Scientist: The target is a DUF6631 family protein from Rhodanobacteraceae: MSVGAKPEDGEKDLAVLFPGRSATIADRIVAMRELNFVESLQHGGQIASLAEAMSAVALQGQLDDLDSLRQVFADRHEQVLDLIAVSCDQEPSWVRTLDARDGENLLLLWWAVHADFFLRRVLTRVQLELLRKVGARDGQTSSRPSPNLGTTRNGSVTTPTVS

The starting minibinder is: MSEELRREFRELLEIQKRRMRENLEEVEDMFNILSESGRADDEDYRKVLSIAKFVISTFRYAVYFFLKLFKERLEREEED

Predicted starting complex, target first:
């Protein structure tokens, strides 16, 4: 009945996970690759800032497509340009000199390669927030004390699980 | 069309199909969290719908650029 699948997909994930993509941008052949583990650590703050901003758009119910992220990228353009430069092994100065057409094409190539990278981070953040929200409603429904408990959780950005 | 190009096309398509499947499974998990809680409101479900649209959009963009790059390579092979 449900035969026909081979185990090749699971066993080859690492070998073909993120093959490089190449395109010609401003007469230069550019190879775009996904940020690796070390680069993800080195640029962790920039990545986290972008992922948090994208998650905020999603939590407002307004993250539908790439166009929904235009302001996020605009507000963080220096960080986006730095990540693009790292991802294609180019100098940030070269990226900044591109005209509008070539810059847009490079950004779109970068997004084609990194959309899944950021989407996984957004999905995690939104899922955790949904769990917290329905849990808070459970406490409010069954709890008799007023919301005068004060905030046990700060509004400042810190490492998780600060008590 | 070269065998290398055919193989590359098939491999990239399989990656995108797997990512789409895995990401939609996570969206389904979010829906199940909301549904099983019995405490979700319409706004919670709208957020999940919005994210589902984004998952589909990212798949479309990735496939679009993959196909564009593949067409460009085919044209170079024909010209050379």
């Amino acid at each position: 009945m449900s035969v026909g699948a081979k185990p090749e997909d699971g066993e080859k994930d690492l070998a073909v996970l993120f093959p490089g993509r190449s395109a010609t941008i401003a007469d230069r052949i550019v190879a775009m690759r996904e940020l690796n583990f070390v680069e993800s650590l080195q640029h962790g703050g920039q990545i986290a800032s972008l992922a948090e901003a994208m998650s905020a758009v999603a939590l407002q119910g307004q993250l539908d497509d790439l166009d929904s992220l235009r302001q996020v990228f605009a507000d963080r353009h220096e960080q986006v340009l730095d990540l693009i430069a790292v991802s294609c092994d180019q100098e940030p100065s070269w990226v900044r000199t591109l005209d509008a057409r070539d810059g847009e094409n490079l950004l779109l190539l970068w997004w084609a390669v990194h959309a899944d990278f950021f989407l996984r981070r957004v999905l995690t953040r939104v899922q955790l927030e949904l769990l917290r929200k329905v849990g808070a409603r459970d406490g409010q429904t069954s709890s008799r004390p007023s919301p005068n408990l004060g905030t046990t959780r700060n509004g400042s950005v810190t490492t998780p699980t600060v008590s | 069309m070269s065998e290398e190009l055919r193989r590359e096309f098939r491999e990239l398509l399989e990656i995108q199909k797997r990512r789409m499947r895995e990401n939609l499974e996570e969206v389904e998990d979010m829906f199940n969290i909301l549904s099983e809680s019995g405490r979700a409101d319409d706004e919670d479900y709208r957020k999940v719908l919005s994210i589902a649209k984004f998952v589909i959009s990212t798949f479309r963009y990735a496939v679009y650029f993959f196909l564009k790059l593949f067409k460009e390579r085919l044209e170079r092979e024909e010209e050379d």

Colleague: All the structures and binding outcomes here are computed, and none is measured.

Scientist: What does K68A do, in the binder's second helix?

Colleague: Predicted affinity is essentially unchanged. Neither lysine nor alanine holds a steady contact with the target, so there is seemingly little to lose. The starting design remains the incumbent, the design that variants are built on and compared with.

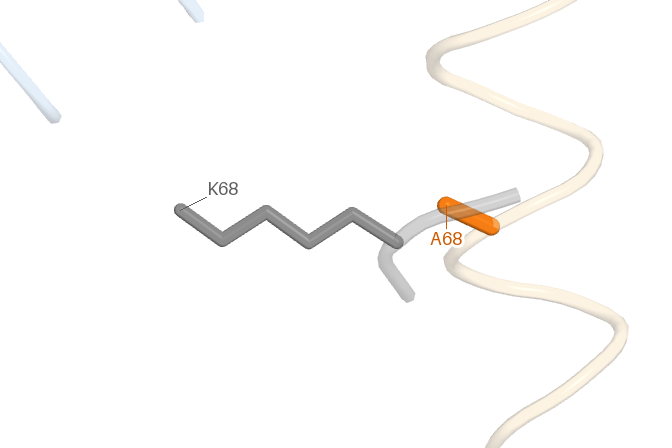
K68A, with the old side chain gray and the new one orange; target residues would be blue, but none is near enough to draw. In every panel, a dashed line is a polar contact in that particular model; the text goes by what most predictions agree on, which may be fewer bonds.

Scientist: And S50M, in the same helix?

Colleague: It is expected to bind about as well, and is not kept. Serine hydrogen-bonds to the backbone of the target's Leu63. Methionine gives that up and reaches the target's Leu59, still touching Gly61, as the binder repositions. Nonpolar contact may offset the lost bond.

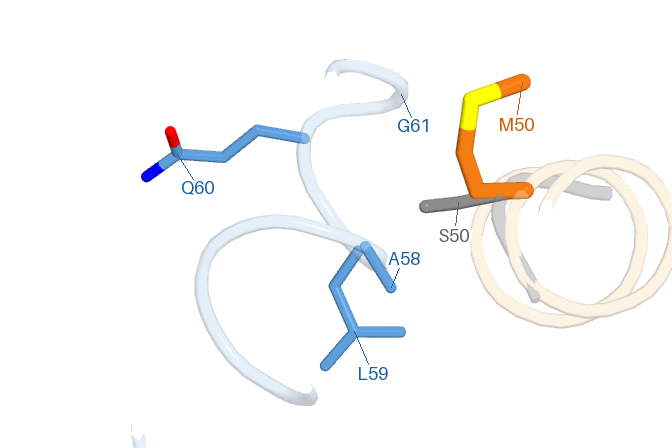
S50M near target Leu59 and Gly61, with the old binder overlaid on the new pose.

Scientist: What about S37L, in the first helix?

Colleague: Predicted affinity holds level, so serine stays. Both residues rest against the target's Val134. Leucine looks a natural partner for valine, but it finds no further neighbors, and the binder's Leu34 loses touch with target Leu130.

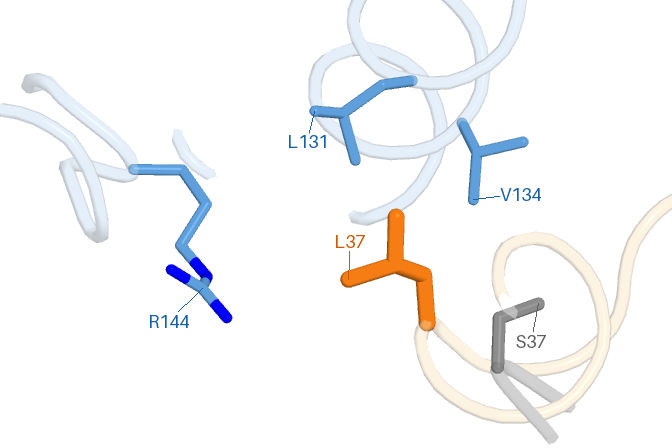
S37L with target Leu131, Val134 and Arg144.

Scientist: How does M30R fare, also in the first helix?

Colleague: Predicted affinity decreases sharply, and the mutation is dropped. Methionine lies among the target's Leu123, Val126, Gln127 and Leu130. Arginine hydrogen-bonds to Gln127 but loses Val126 and Leu130. Placing a charge on this largely hydrophobic surface probably costs much more than the bond returns.

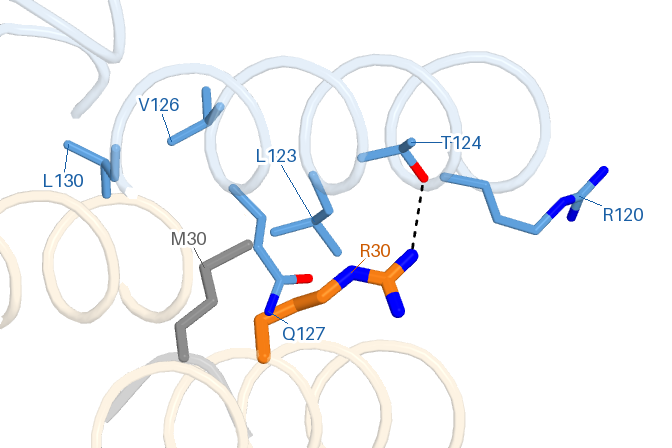
M30R with target Leu123, Val126, Gln127 and Leu130.

Scientist: What happens with E26W+R39M, in the first helix and the connecting loop?

Colleague: There is no clear change in predicted affinity, and neither is kept. Tryptophan extends the glutamate's contact with target Leu123 to Arg120 and Thr124, and hydrogen-bonds to Gln127. Methionine stays beside target Arg137 and Asp138 but cannot form arginine's salt bridge to the latter. The effects may cancel, or both may be small.

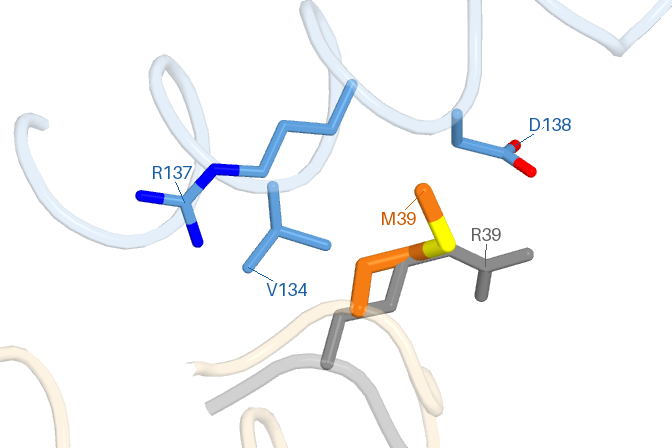
R39M with target Val134, Arg137 and Asp138.

Scientist: And E11S+E14K, early in the first helix?

Colleague: This is expected to be an equivalent binder, so the incumbent stands. Glu11 only grazes the target's Val16, and serine has no lasting contact. Position 14 has none with either residue. The binder settles differently, but these charges appear to matter little.

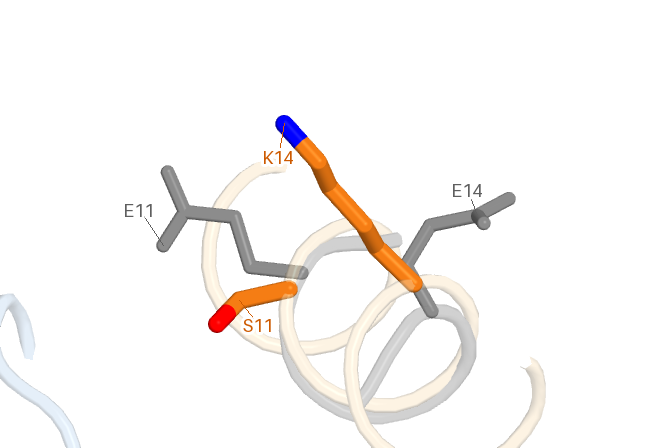
E11S+E14K, with the old binder overlaid on the new pose and no target residue near enough to draw.

Scientist: What of A40G+S57E, in the loop and second helix?

Colleague: Predicted affinity stays about the same, and the pair is set aside. Glycine brushes the target's Arg137, where alanine had no steady contact. Serine sits against target Asp65, whereas glutamate hardly meets it, as might be expected of like charges.

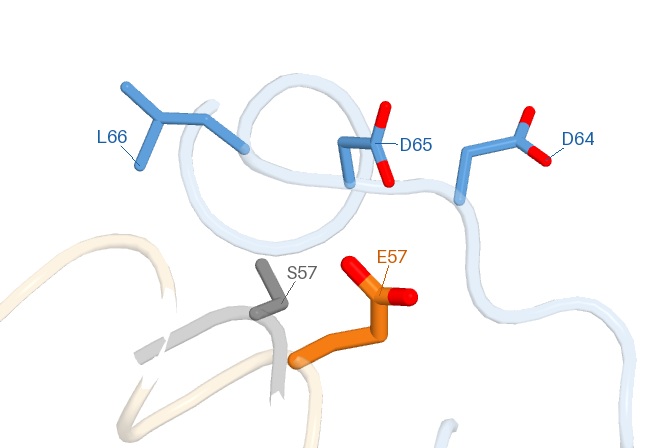
S57E with target Asp64, Asp65 and Leu66.

Scientist: Does F65I, in the second helix, change anything?

Colleague: Predicted affinity is steady, and phenylalanine stays. Isoleucine covers the same target residues, Leu108 and Ala112, which suggests that this hydrophobic patch does not require an aromatic ring.

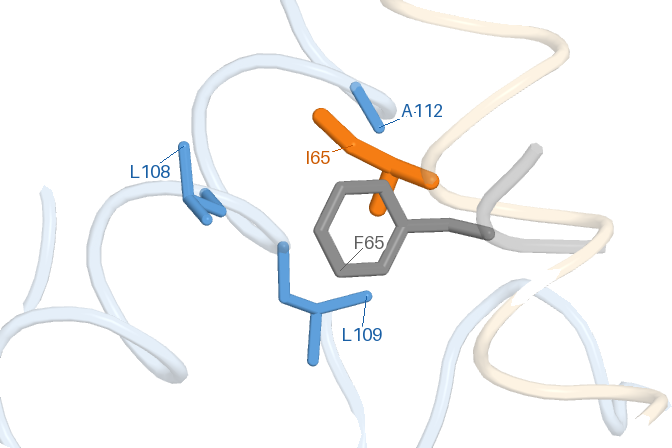
F65I with target Leu108, Leu109 and Ala112.

Scientist: And L34F, in the first helix?

Colleague: It is expected to be a weaker binder, so leucine stays. Phenylalanine keeps the contact with target Leu130 and adds Val134, but the binder's Asp44 loses its salt bridge to target Lys133. The bulkier ring may disturb the fit nearby, despite touching more of the target.

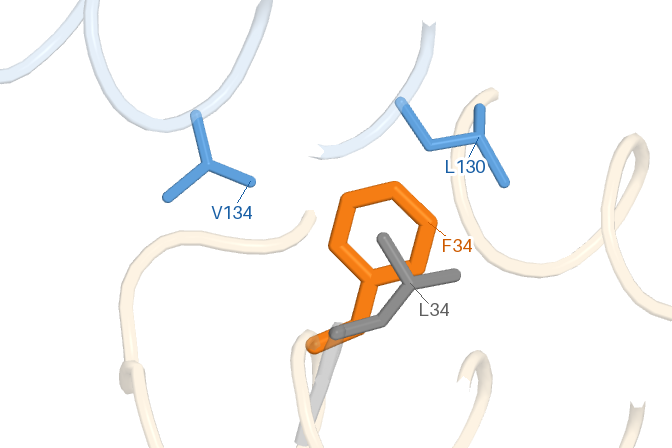
L34F with target Leu130 and Val134.

Scientist: What about I33L+F54Y, one in each helix?

Colleague: Predicted affinity decreases, and both are discarded. Leucine keeps target Leu131 but trades Gln127 for Leu130. Phe54 had nestled among the target's Leu63, Asp64, Asp65, Leu69, Trp111 and Leu119. Tyrosine retains only Leu63 and Leu119, meeting Ala58 and Val122 as the binder moves. Leaving that pocket could explain the decrease, but neither mutation can be blamed alone.

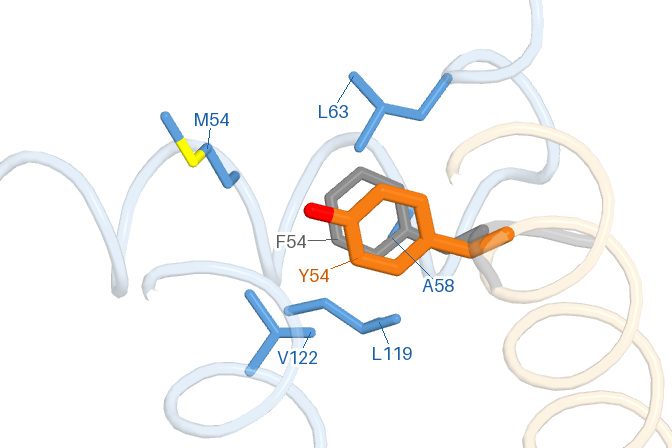
F54Y with target Ala58, Leu63, Leu119 and Val122, the old binder overlaid on the new pose.

Scientist: How does R18N+F65A come out?

Colleague: Predicted affinity is much as before, and the incumbent remains. Position 18 has no steady contact either way. Alanine at 65 keeps target Leu108 but loses Ala112, while the binder's Tyr61 and Leu69 find new hydrophobic contacts. They may compensate for the missing ring.

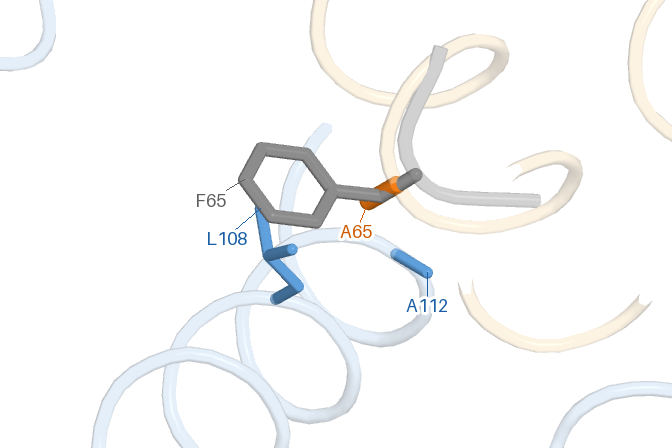
F65A with target Leu108 and Ala112, the old binder overlaid on the new pose.

Scientist: And D44E, near the start of the second helix?

Colleague: It is expected to bind comparably, and is not adopted. Aspartate forms salt bridges with the target's Lys133 and Arg137, while the longer glutamate keeps only Lys133. Either acid seems to suit this positively charged stretch.

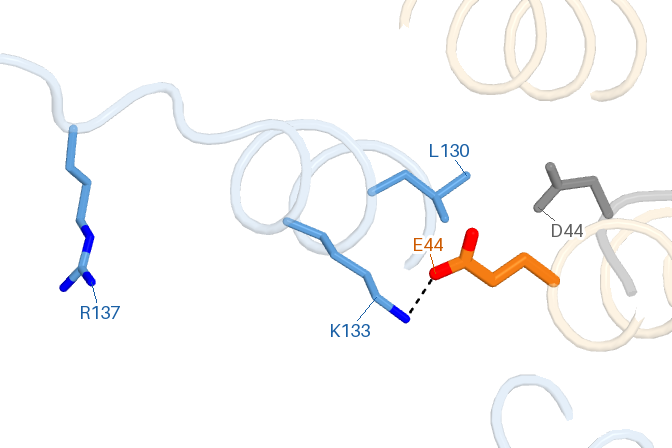
D44E with target Leu130, Lys133 and Arg137.

Scientist: What does R18T+D41W do, in the first helix and the loop?

Colleague: Predicted affinity neither rises nor falls appreciably, so both are left behind. Position 18 again has no steady partner. Tryptophan replaces a salt bridge to target Arg137 with contacts along Arg137 and Ser142 through Pro145. The binder shifts, and its Leu34 and Ser37 lose their partners, perhaps offsetting the added surface.

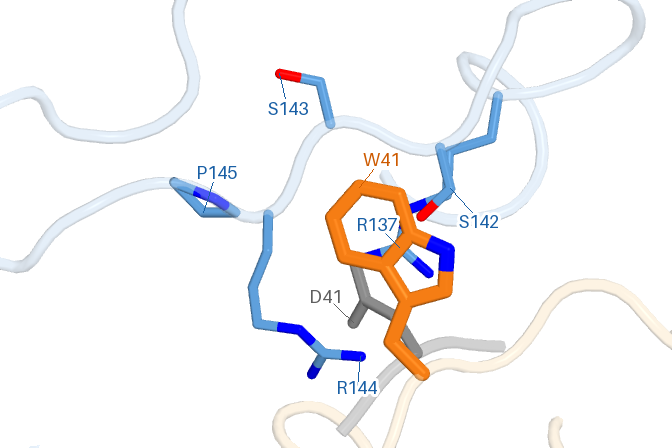
D41W with target Arg137 and Ser142 through Pro145, the old binder overlaid on the new pose.

Scientist: And S50Y?

Colleague: Predicted affinity is similar, and serine stays. Tyrosine lies along the target's Leu59, Gln60 and Gly61 but forfeits the hydrogen bond to the Leu63 backbone. As with methionine, there seems to be room for bulk without a reward for it.

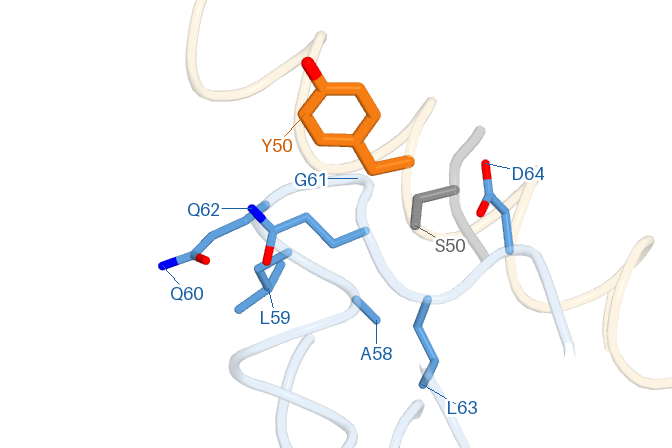
S50Y with target Ala58 through Asp64.

Scientist: What about K47A+R60A, both in the second helix?

Colleague: Predicted affinity increases, and this becomes the incumbent. Lys47 touched the target's Leu59 but sat close to its Lys133, a like charge. Alanine keeps the contact without the charge, and the binder's Asp44 and Ile51 now reach target Leu130 and Leu123, although Met30 loses Leu130. Position 60 has no steady contact before or after. Relieved repulsion is a plausible reason, but no variant separates the mutations.

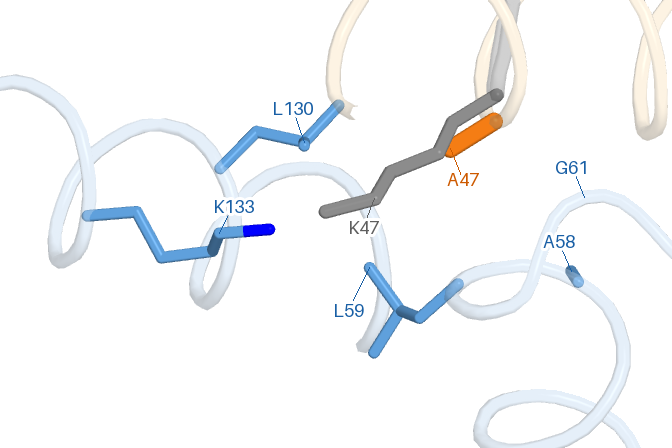
K47A with target Leu59, Leu130 and Lys133.

Scientist: On that background, what does F65L do?

Colleague: It is expected to be about as strong a binder, and is not kept. Here phenylalanine spans the target's Leu108, Leu109 and Ala112, while leucine touches only Leu109. Along with isoleucine and alanine, that points to a forgiving position.

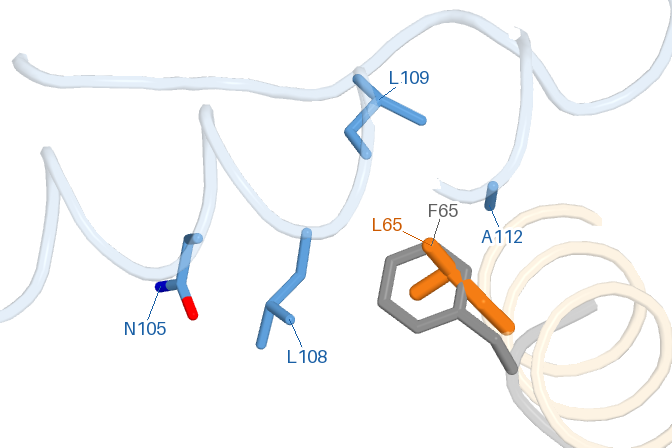
F65L with target Leu108, Leu109 and Ala112.

Scientist: And R39K+F54Y?

Colleague: Predicted affinity shows no real change, so the incumbent stands. Lysine loses the salt bridge to target Asp138 but hydrogen-bonds to Thr141. This time tyrosine stays against the target's Leu69 and Trp111, and hydrogen-bonds to the Ala115 backbone. Tyrosine can apparently fit here, so the earlier decrease may have depended on I33L or on the different background.

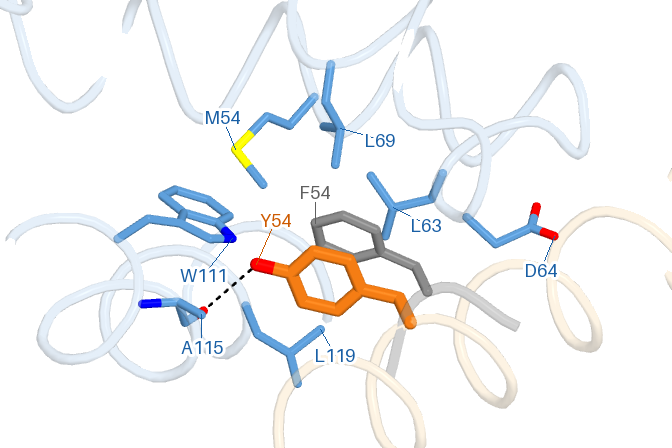
F54Y with target Leu63, Leu69, Trp111, Ala115 and Leu119.

Scientist: What about Y61F, in the second helix?

Colleague: It is expected to be a stronger binder, and it becomes the incumbent. Tyrosine lay against the target's Leu108, Trp111 and Ala112, with a hydrogen bond to the Leu108 backbone. Phenylalanine loses that bond, keeps those neighbors and adds Leu66, while the binder's Met30 regains target Leu130. In such nonpolar surroundings, the bond may not have repaid the cost of stripping water from the hydroxyl.

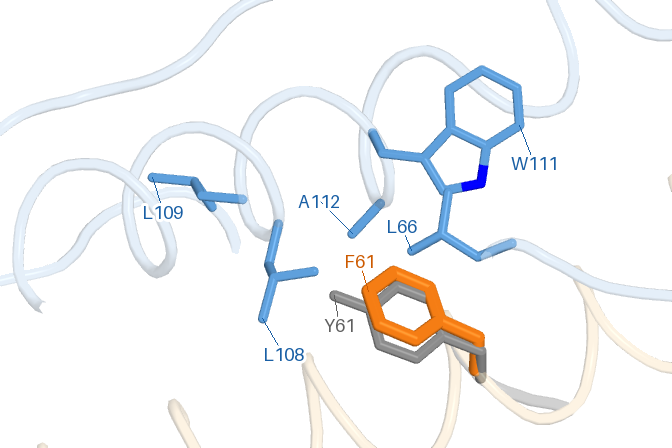
Y61F with target Leu66, Leu108, Trp111 and Ala112.

Scientist: Which design is best overall?

Colleague: The one carrying K47A+R60A+Y61F. Its predicted affinity is far above the starting design's, and its interface is modelled with confidence. Its sequence is: MSEELRREFRELLEIQKRRMRENLEEVEDMFNILSESGRADDEDYRAVLSIAKFVISTFAFAVYFFLKLFKERLEREEED

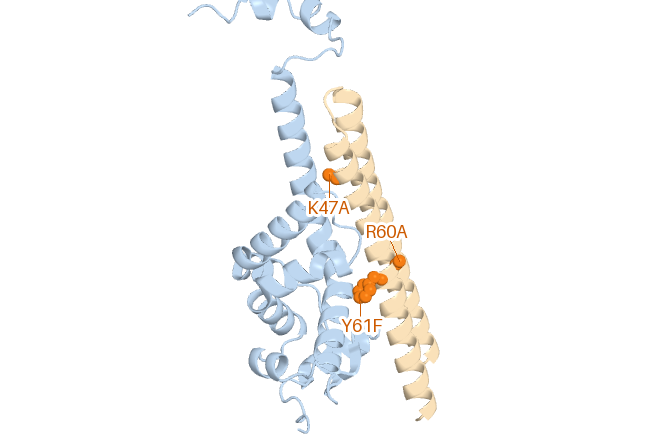
The final complex, with the target pale blue, the binder pale orange and the side chains that differ from the start as orange spheres.

Scientist: So what does this target want from a binder?

Colleague: The predictions favor a hydrophobic face across both helices. On the first, Met30 and Leu34 meet the target helix running through Leu123, Val126 and Leu130, with Ile33 beside them. On the second, Phe54 fills the pocket around target Leu69, Trp111 and Leu119, and position 61 does better with phenylalanine than tyrosine.

Charged residues line the edges: the binder's Asp41 and Asp44 pair with the target's Arg137 and Lys133, and its Arg19 with target Glu34 and Asp116, though the loss of a salt bridge is often tolerated. Small, uncharged residues at 47 and 60 are favored, at least together. Position 65 accepts varied nonpolar side chains, while extra bulk at 37 or 50 brings no predicted gain.

The predictions argue against arginine at 30, phenylalanine at 34, the I33L+F54Y combination and, more tentatively, a positive charge beside the target's Lys133.